Scientist: The target is coagulation factor XIII B chain from Neognathae: TKDLLSVILYPLILFGHQDCASPPVIKNGAVLGPLLESYKNGSWVEYGCQHYHFLDGPSTVYCDHGNWTEQPTCLEPCTLNVTDMDSNNLTLKWRREELVFLHGDLIEFECKQGYSFLQTAIPSPGRTQCDHGRLNYPKCPSLEK

The starting antibody Fv, with each chain numbered sequentially, is: VH: QVQLQESGPGLVKPSETLSLTCTVSGFSVSDYRWHWVRQAPGKGLEWLGVIYKNGTTRYNTPFTSRLTISVDTSKNQFSLKLSSVTAADTAVYYCARDRYNGLDHWGQGTLVTVSS VL: EIVLTQSPDFQSVTPKEKVTITCRASQSVGNNLHWYQQKPDQSPKLLIKHASILQSGIPSRFSGSGSGTDFTLTINSLEAEDAATYYCQQSRGGTWTFGQGTKLEIK

A model of the two together, with the target as the first chain:
């Protein structure tokens, strides 16, 4: 198909048959399977992420006229640090088997007995969100200090 | 708060093009990926396609020759066009926001009937 | 294409009972499996993302488990308002797919 169609429909077929170089490298992830030096127009690769990294976006990426389509992002999880929870006088509102939250997940904390959230933390003072491996712990100062 | 609203004609003649628009409020259409999903009466959900942040698209295999999804950043909208419709395209059409590969917000859906 | 097969297709259940719905993928999707609830005449609602991550505002009686090809949605103590059709959806493939649905009705 490439031989005759590319000659007859030069502008359209030429763009349709442009090859791509190796697909881009992504952080905390990789193309699955062997990498090639070049890929035919219309071929595809699949990306995967490291354990606990959340694949966000397309897992299948296509060669389109010499350019790869959008690659995914491997979003870093947040792992709750017991020391940081203790130093901020926090417990989790919901019990979880593992203390790992994916990027974008909401984490709901409660203050330990004898502590309360700062008055200015309204309307959801114990709620925070994992941001690509970063987590801001709410503060629960003592009721007596 | 994100709100999605489908709009477009509820009746389309066979062989014509079904055209729908999803109006997004609360967030910029440029910040997320956007999907179209449909549901024929009494049937399950069928994924149609997605438009990514960089403007590229993916369509479900049966629709690759007939479906176009596009975005209009100036109106904060994205759109669906499905050409050469038949009675089999009669369905409720939903637009939806993709956040971390889950469709966390959906429009109310709009029924499109393909009839002579 | 990754086909998702749910079981059962339909179940009539009594309130307060534990309900289990399964979803099997034709090939591994890792943890890229999500669950939705759709009540009559309403849009679908995301319940669980990535097999087990309960979404904000969803009651704790809902839970999900599984990885690879076999996934389960559990409702621990069914309430009348949980009568709905439930769908699994995979995001591993280049083309997303939904399961055929599981309809729960109240006896």
């Amino acid at each position: 198909t490439k031989d005759l169609l590319s000659v007859i429909l030069y502008p359209l077929i030429l763009f349709g048959h442009q090859d791509c170089a190796s697909p881009p490298v992504i952080k905390n992830g990789a193309v699955l399977g062997p990498l090639l030096e070049s890929y035919k127009n219309g071929s595809w690769v699949e990306y995967g992420c490291q354990h606990y990294h959340f694949l966000d976006g397309p897992s299948t990426v296509y060669c389109d006229h010499g350019n790869w389509t959008e690659q995914p992002t491997c979003l870093e999880p947040c792992t709750l640090n017991v020391t940081d929870m203790d130093s901020n006088n926090l417990t989790l509102k919901w019990r979880r088997e593992e203390l790992v939250f994916l990027h974008g997940d909401l984490i709901e904390f409660e203050c330990k007995q004898g502590y309360s959230f700062l008055q200015t933390a309204i309307p959801s003072p114990g709620r925070t969100q994992c941001d690509h491996g970063r987590l801001n712990y709410p503060k629960c100062p003592s009721l007596e200090k | 708060q994100v709100q999605l609203q489908e709009s477009g004609p509820g009746l389309v003649k066979p062989s014509e093009t079904l055209s729908l628009t999803c109006t997004v409020s609360g967030f910029s259409v440029s910040d997320y990926r956007w999907h179209w999903v449909r549901q024929a009466p009494g049937k399950g959900l069928e994924w149609l396609g997605v438009i990514y942040k960089n403007g590229t698209t993916r369509y479900n295999t049966p629709f690759t020759s007939r479906l176009t999804i596009s975005v209009d950043t100036s109106k904060n909208q994205f759109s669906l066009k499905l050409s050469s419709v038949t009675a089999a395209d009669t369905a409720v059409y939903y637009c939806a926001r993709d956040r971390y590969n889950g469709l966390d917000h959906w429009g109310q859906g709009t029924l499109v009937t393909v009839s002579s | 294409e990754i086909v998702l097969t749910q079981s059962p297709d339909f179940q009539s259940v009594t309130p307060k009972e534990k309900v289990t719905i399964t979803c099997r993928a034709s090939q591994s999707v890792g943890n890229n499996l999500h669950w939705y609830q759709q009540k009559p005449d309403q849009s679908p609602k995301l319940l669980i993302k990535h097999a087990s991550i309960l979404q904000s505002g969803i009651p704790s009686r809902f839970s999900g488990s599984g990885s690879g090809t076999d996934f389960t949605l559990t409702i621990n103590s069914l309430e009348a308002e949980d009568a709905a059709t439930y769908y699994c959806q995979q995001s591993r493939g280049g083309t997303w797919t939904f399961g055929q649905g599981t309809k729960l009705e109240i006896k």

Colleague: All structures and outcomes here are computed predictions, untested by experiment.

Scientist: Is binding stronger or weaker with heavy Y52L and light G93A?

Colleague: Much weaker, by prediction. Heavy Tyr52 in CDR-H2 rests against target Pro58 and Glu70, while light Gly93 grazes target Ser59 and Thr60. The variant has no reliable pose, so blaming the missing ring is only an inference.

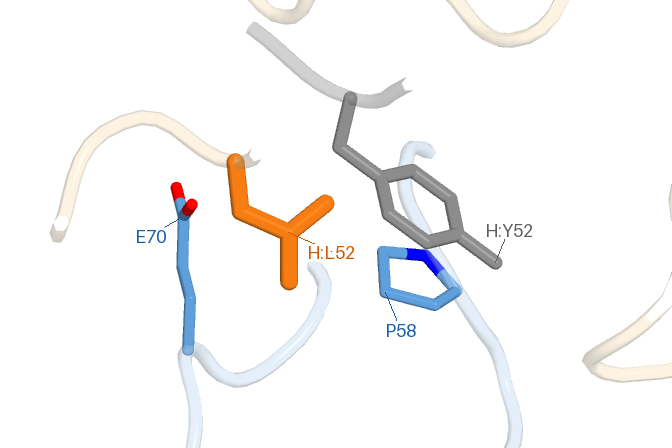
Heavy Y52L beside target Pro58 and Glu70, with the old side chain gray, the new orange and the target blue. Only one of the repeated predictions is pictured each time, with dashes for its possible hydrogen bonds; the text goes by what most predictions agree on, which may be fewer bonds.

Scientist: What happens with heavy Y52M, heavy K53R and light I53K?

Colleague: Predicted binding gets far weaker. Heavy Tyr52 is replaced again, along with heavy Lys53, whose backbone hydrogen-bonds to target Glu70, and light Ile53, near target Asp105. The new contacts are too uncertain to interpret.

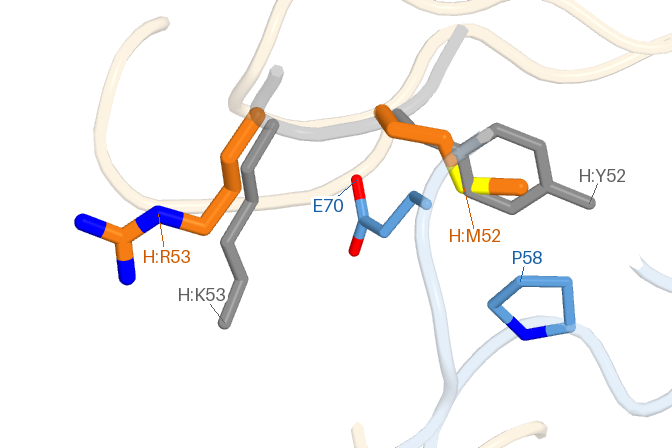
Heavy Y52M and K53R overlaid on the earlier pose, by target Pro58 and Glu70.

Scientist: Is the variant with heavy T56S and D98E stronger than the template, our best design so far?

Colleague: No, it is predicted to be equivalent. Heavy Ser56 meets target Thr69 and bonds to Glu70's backbone, and heavy Arg33 gains a salt bridge to that glutamate. But heavy Glu98 puts negative charge near target Asp56, perhaps offsetting those gains. The template stays.

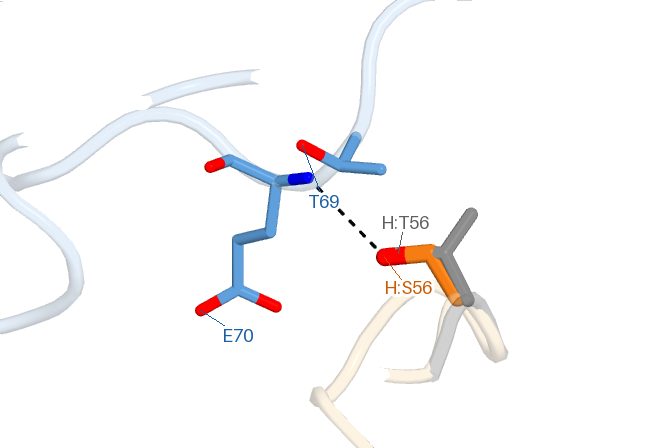
Heavy T56S beside target Thr69 and Glu70.

Scientist: Can I order heavy Y52F with heavy N101R without losing binding?

Colleague: No, expect a large drop, with no dependable pose. Phenylalanine keeps the ring but lacks the hydroxyl. Heavy Asn101 in CDR-H3 hydrogen-bonds to the backbone of target Leu55 and Gly57, where arginine may be too long. Either swap could be responsible.

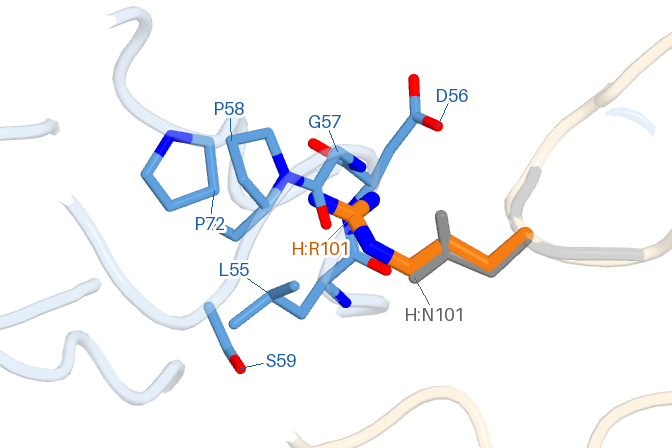
Heavy N101R overlaid on the template's pose, by target Leu55 through Ser59.

Scientist: How would you describe the impact of heavy N54Y, heavy R99N and light H50I?

Colleague: Strongly negative, as modelled. Heavy Asn54 contacts target Glu70, light His50 lies against target Phe54, and heavy Arg99 has no steady partner. The variant cannot be placed reliably, leaving the cause open.

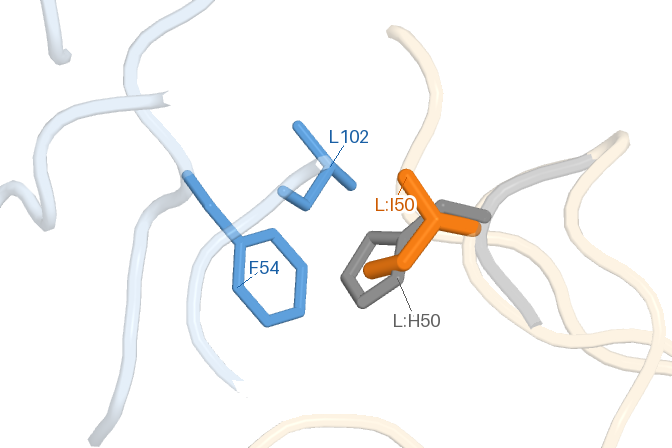
Light H50I overlaid on the template's pose, by target Phe54 and Leu102.

Scientist: Is heavy N101M with light G94S an upgrade or a downgrade?

Colleague: A steep predicted downgrade, without a trustworthy pose. Methionine cannot reproduce the amide hydrogen bonds of heavy Asn101, a plausible cause, though light Gly94, which brushes target Thr60, changes too.

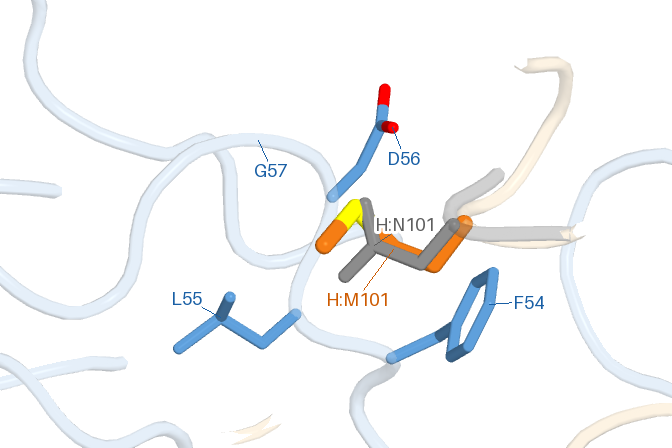
Heavy N101M overlaid on the template's pose, by target Phe54 through Gly57.

Scientist: Pick the word for heavy T56S, heavy Y100H and light S56T: stronger or weaker?

Colleague: Stronger, by prediction, and this becomes the template. Heavy Tyr100 leans on target Asp56, Leu75 and His103. Histidine keeps target Leu75, adds Leu102 and hydrogen-bonds to His103's backbone, while its own backbone bonds to Asp56. Heavy Arg99 gains a bond to target Gly104's backbone, and heavy Arg33 a salt bridge to target Glu70. The other two swapped residues only skim the target, so the smaller polar ring may be what helps, though it is not isolated.

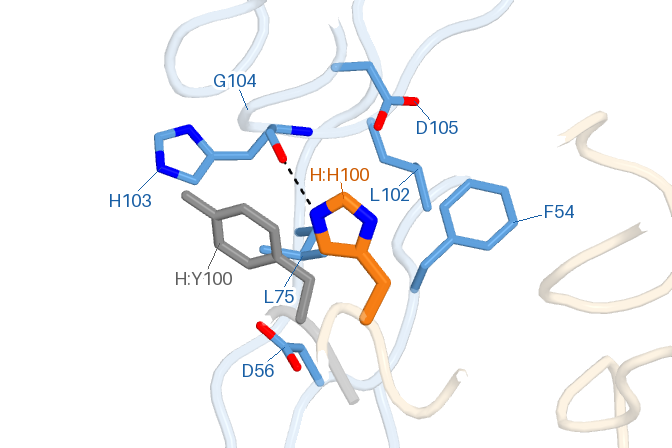
Heavy Y100H among target Asp56, Leu75, Leu102 and His103.

Scientist: What happens if we go with heavy R33G, heavy S56G and light S52W?

Colleague: Modelled binding falls sharply, and no convincing pose emerges. Glycine cannot make heavy Arg33's salt bridges to target Asp56 and Glu70. That seems the likeliest cost, since the other two positions make only glancing contact.

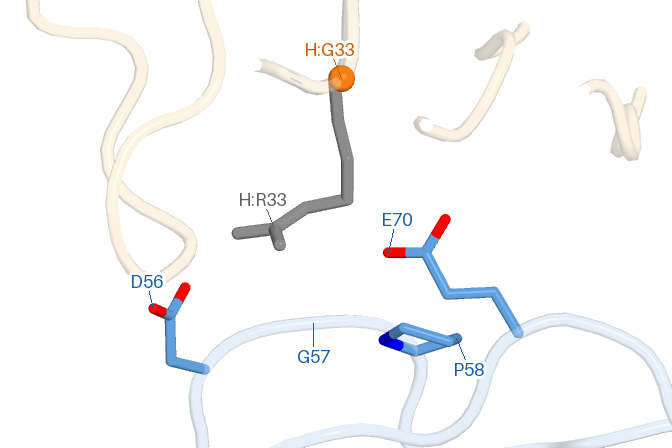
Heavy R33G overlaid on the template's pose, by target Asp56 and Glu70.

Scientist: Does heavy H100Y with light S91T bind more strongly than the template?

Colleague: No, it is predicted to be weaker. The pose shifts, and tyrosine reaches target Asp131 and His132 but gives up Leu102 and the His103 backbone bond. Heavy Arg99 and Asn101 each lose a bond to the target backbone, and light Thr91 loses a faint contact with target Ser59.

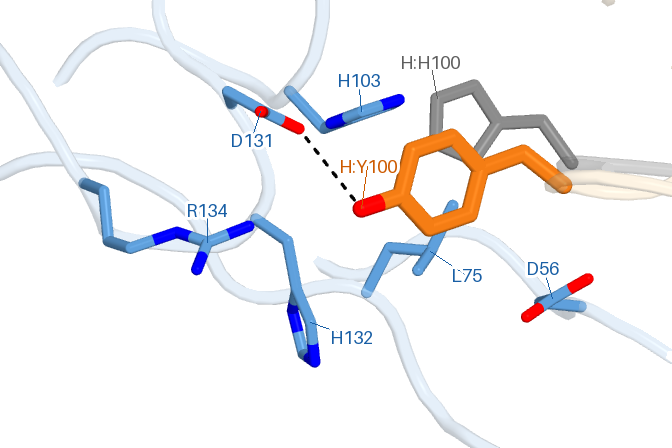
Heavy H100Y among target Asp56, His103, Asp131 and His132.

Scientist: Can I safely order heavy H100Y with light S52K?

Colleague: No, binding is expected to drop. Light Lys52 finds no steady partner, whereas serine grazes target Glu98. Tyrosine again reaches target Asp131 in a shifted pose, and the same backbone bonds disappear, despite a new salt bridge from heavy Arg99 to that aspartate. The shared swap is the natural suspect.

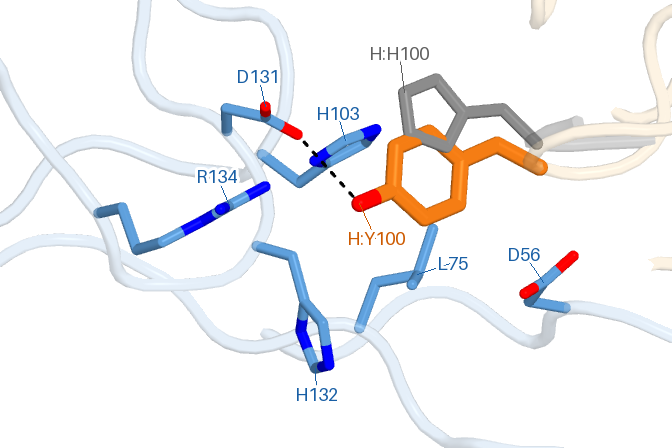
Heavy H100Y near target Leu75, His103 and Asp131.

Scientist: What is the impact of light H50V and G94S?

Colleague: Negative, the predictions say. Valine keeps light His50's contact with target Phe54 but loses its packing and backbone hydrogen bond at Leu55. Light Ser94 merely brushes target Thr60 and Tyr62. The binder shifts and heavy His100 leaves target Leu102, so the lost bond may help set the pose.

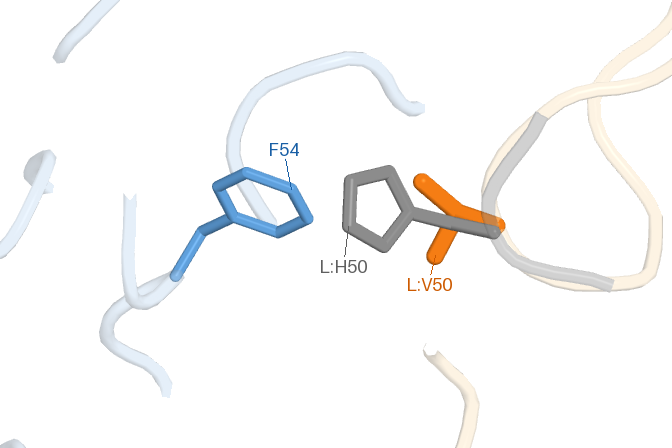
Light H50V beside target Phe54.

Scientist: Are light G30L and N32Q an upgrade or a downgrade?

Colleague: A predicted upgrade, and both enter the template. In CDR-L1, light Asn32 scarcely reaches target Leu55, while glutamine, one carbon longer, settles against it. That may outweigh losing heavy Arg33's bridge to target Glu70 and light Asn31's contact with target Phe54. Light Leu30 has no steady target contact, so any contribution from it is unexplained.

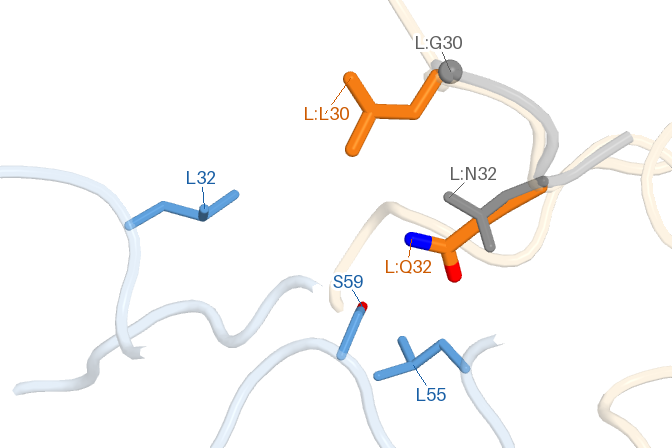
Light N32Q and G30L with target Leu32, Leu55 and Ser59.

Scientist: Stronger or weaker with heavy H100Y and light T56S?

Colleague: Far weaker, as computed. Tyrosine again trades target Leu102 for Asp131 as the pose moves. In this template light Thr56 hydrogen-bonds to target Leu106's backbone, and serine loses that bond. Light Lys49 also parts from target Leu102 and Asp105, suggesting this whole stretch matters.

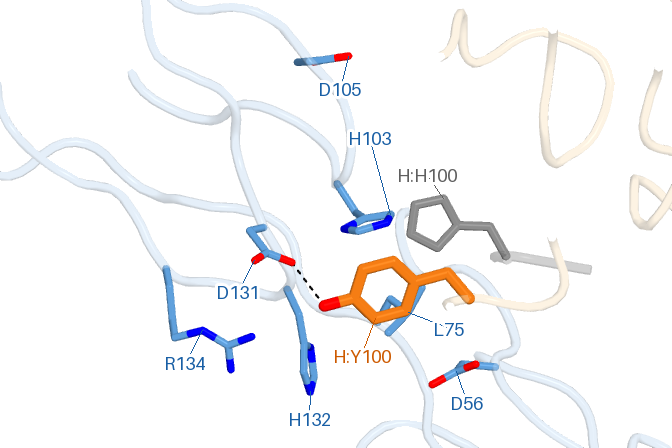
Heavy H100Y among target His103, Asp105 and Asp131.

Scientist: What happens to binding with light Q32W and Q55Y?

Colleague: It is predicted to weaken greatly. Tryptophan may be too bulky where light Gln32 meets target Leu55, and light Gln55 has no steady contact to lose. Without a reliable pose, that remains a guess.

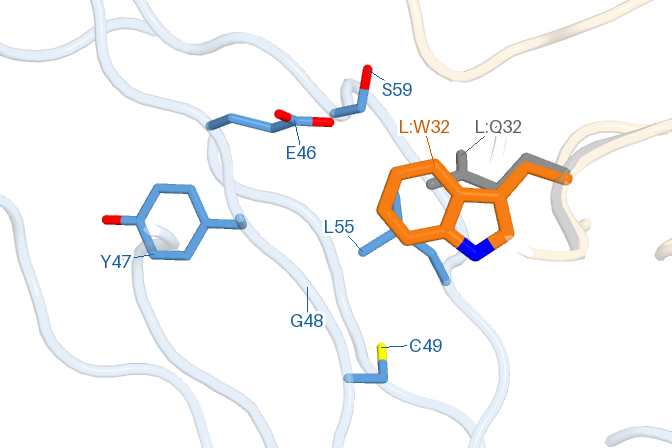
Light Q32W overlaid on the template's pose, by target Glu46, Leu55 and Ser59.

Scientist: Is heavy R58S with light G94E stronger than the template?

Colleague: No, much weaker in the prediction. Heavy Arg58 lies against target Tyr62, a contact the short serine loses. Light Glu94, like glycine, only grazes target Thr60 and Tyr62, apparently adding charge without a partner. The pose shifts, costing heavy Asn54 and Arg99 their hydrogen bonds.

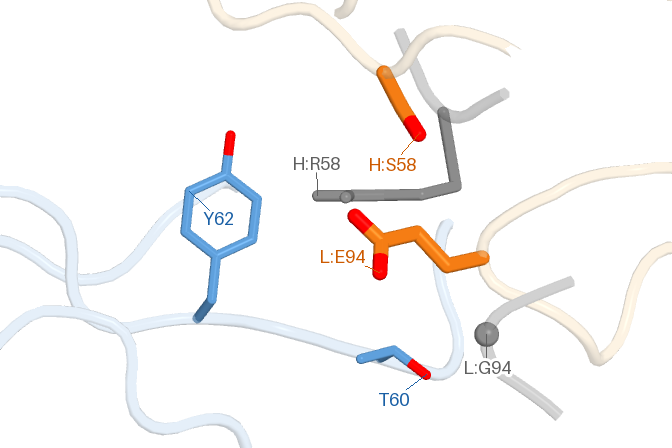
Light G94E and heavy R58S beside target Thr60 and Tyr62.

Scientist: Can I order heavy R33Y and R99K without worrying?

Colleague: No, expect binding to drop. Tyrosine hydrogen-bonds to target Glu70 but forfeits the salt bridge to Asp56. Lysine keeps heavy Arg99's charge yet loses target Gly104 in a shifted pose, so charge alone seems insufficient there.

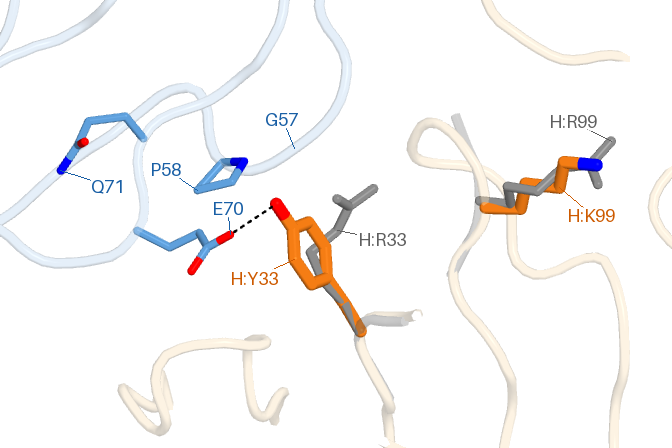
Heavy R33Y and R99K with target Gly57, Pro58 and Glu70.

Scientist: How would you describe the impact of heavy Y52E, heavy R99L and light G93N?

Colleague: Very negative, by prediction. Heavy Glu52 still touches target Pro58 and Glu70, but probably repels the latter. Leucine loses the bond to target Gly104, and heavy Arg33 no longer packs against target Asp56 and Gly57. Light Asn93 stays as marginal as the glycine.

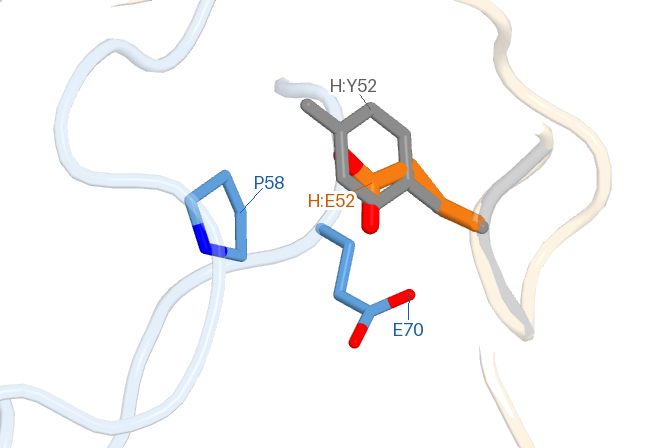
Heavy Y52E beside target Pro58 and Glu70.

Scientist: Which design is best overall?

Colleague: The one carrying heavy T56S and Y100H with light G30L, N32Q and S56T. It is predicted to bind far better than the start, with moderate confidence in its interface.

Its sequence is: VH: QVQLQESGPGLVKPSETLSLTCTVSGFSVSDYRWHWVRQAPGKGLEWLGVIYKNGSTRYNTPFTSRLTISVDTSKNQFSLKLSSVTAADTAVYYCARDRHNGLDHWGQGTLVTVSS VL: EIVLTQSPDFQSVTPKEKVTITCRASQSVLNQLHWYQQKPDQSPKLLIKHASILQTGIPSRFSGSGSGTDFTLTINSLEAEDAATYYCQQSRGGTWTFGQGTKLEIK

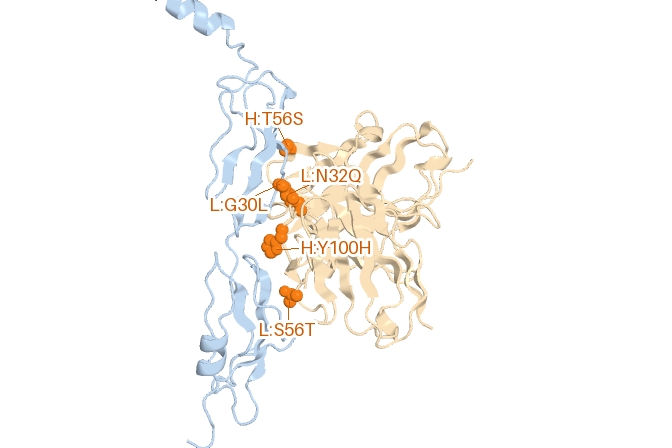
The final complex, with the target pale blue, the binder pale orange and changed side chains as orange spheres.

Scientist: What does this target want from a binder?

Colleague: The predictions favor hydrogen bonds to the target backbone, supported by packing. That means heavy Arg99 at target Gly104, a compact heavy His100 at target Leu102 and His103, and heavy Asn101's short amide at target Leu55 and Gly57. Light His50 and the longer amide of light Gln32 meet target Leu55, while light Thr56 reaches target Leu106.

They also favor positive charges facing acids: heavy Arg33 at target Asp56, light Lys49 at target Asp105 and light Arg92 at target Glu46. Keep heavy Tyr52's ring against target Pro58, and heavy Arg58's long side chain against target Tyr62.

Avoid tyrosine at heavy 100, an acid at heavy 52 and great bulk at light 32. Replacing light Gly93 or Gly94 shows no benefit either. Since every variant combines swaps, each single-position preference remains an inference.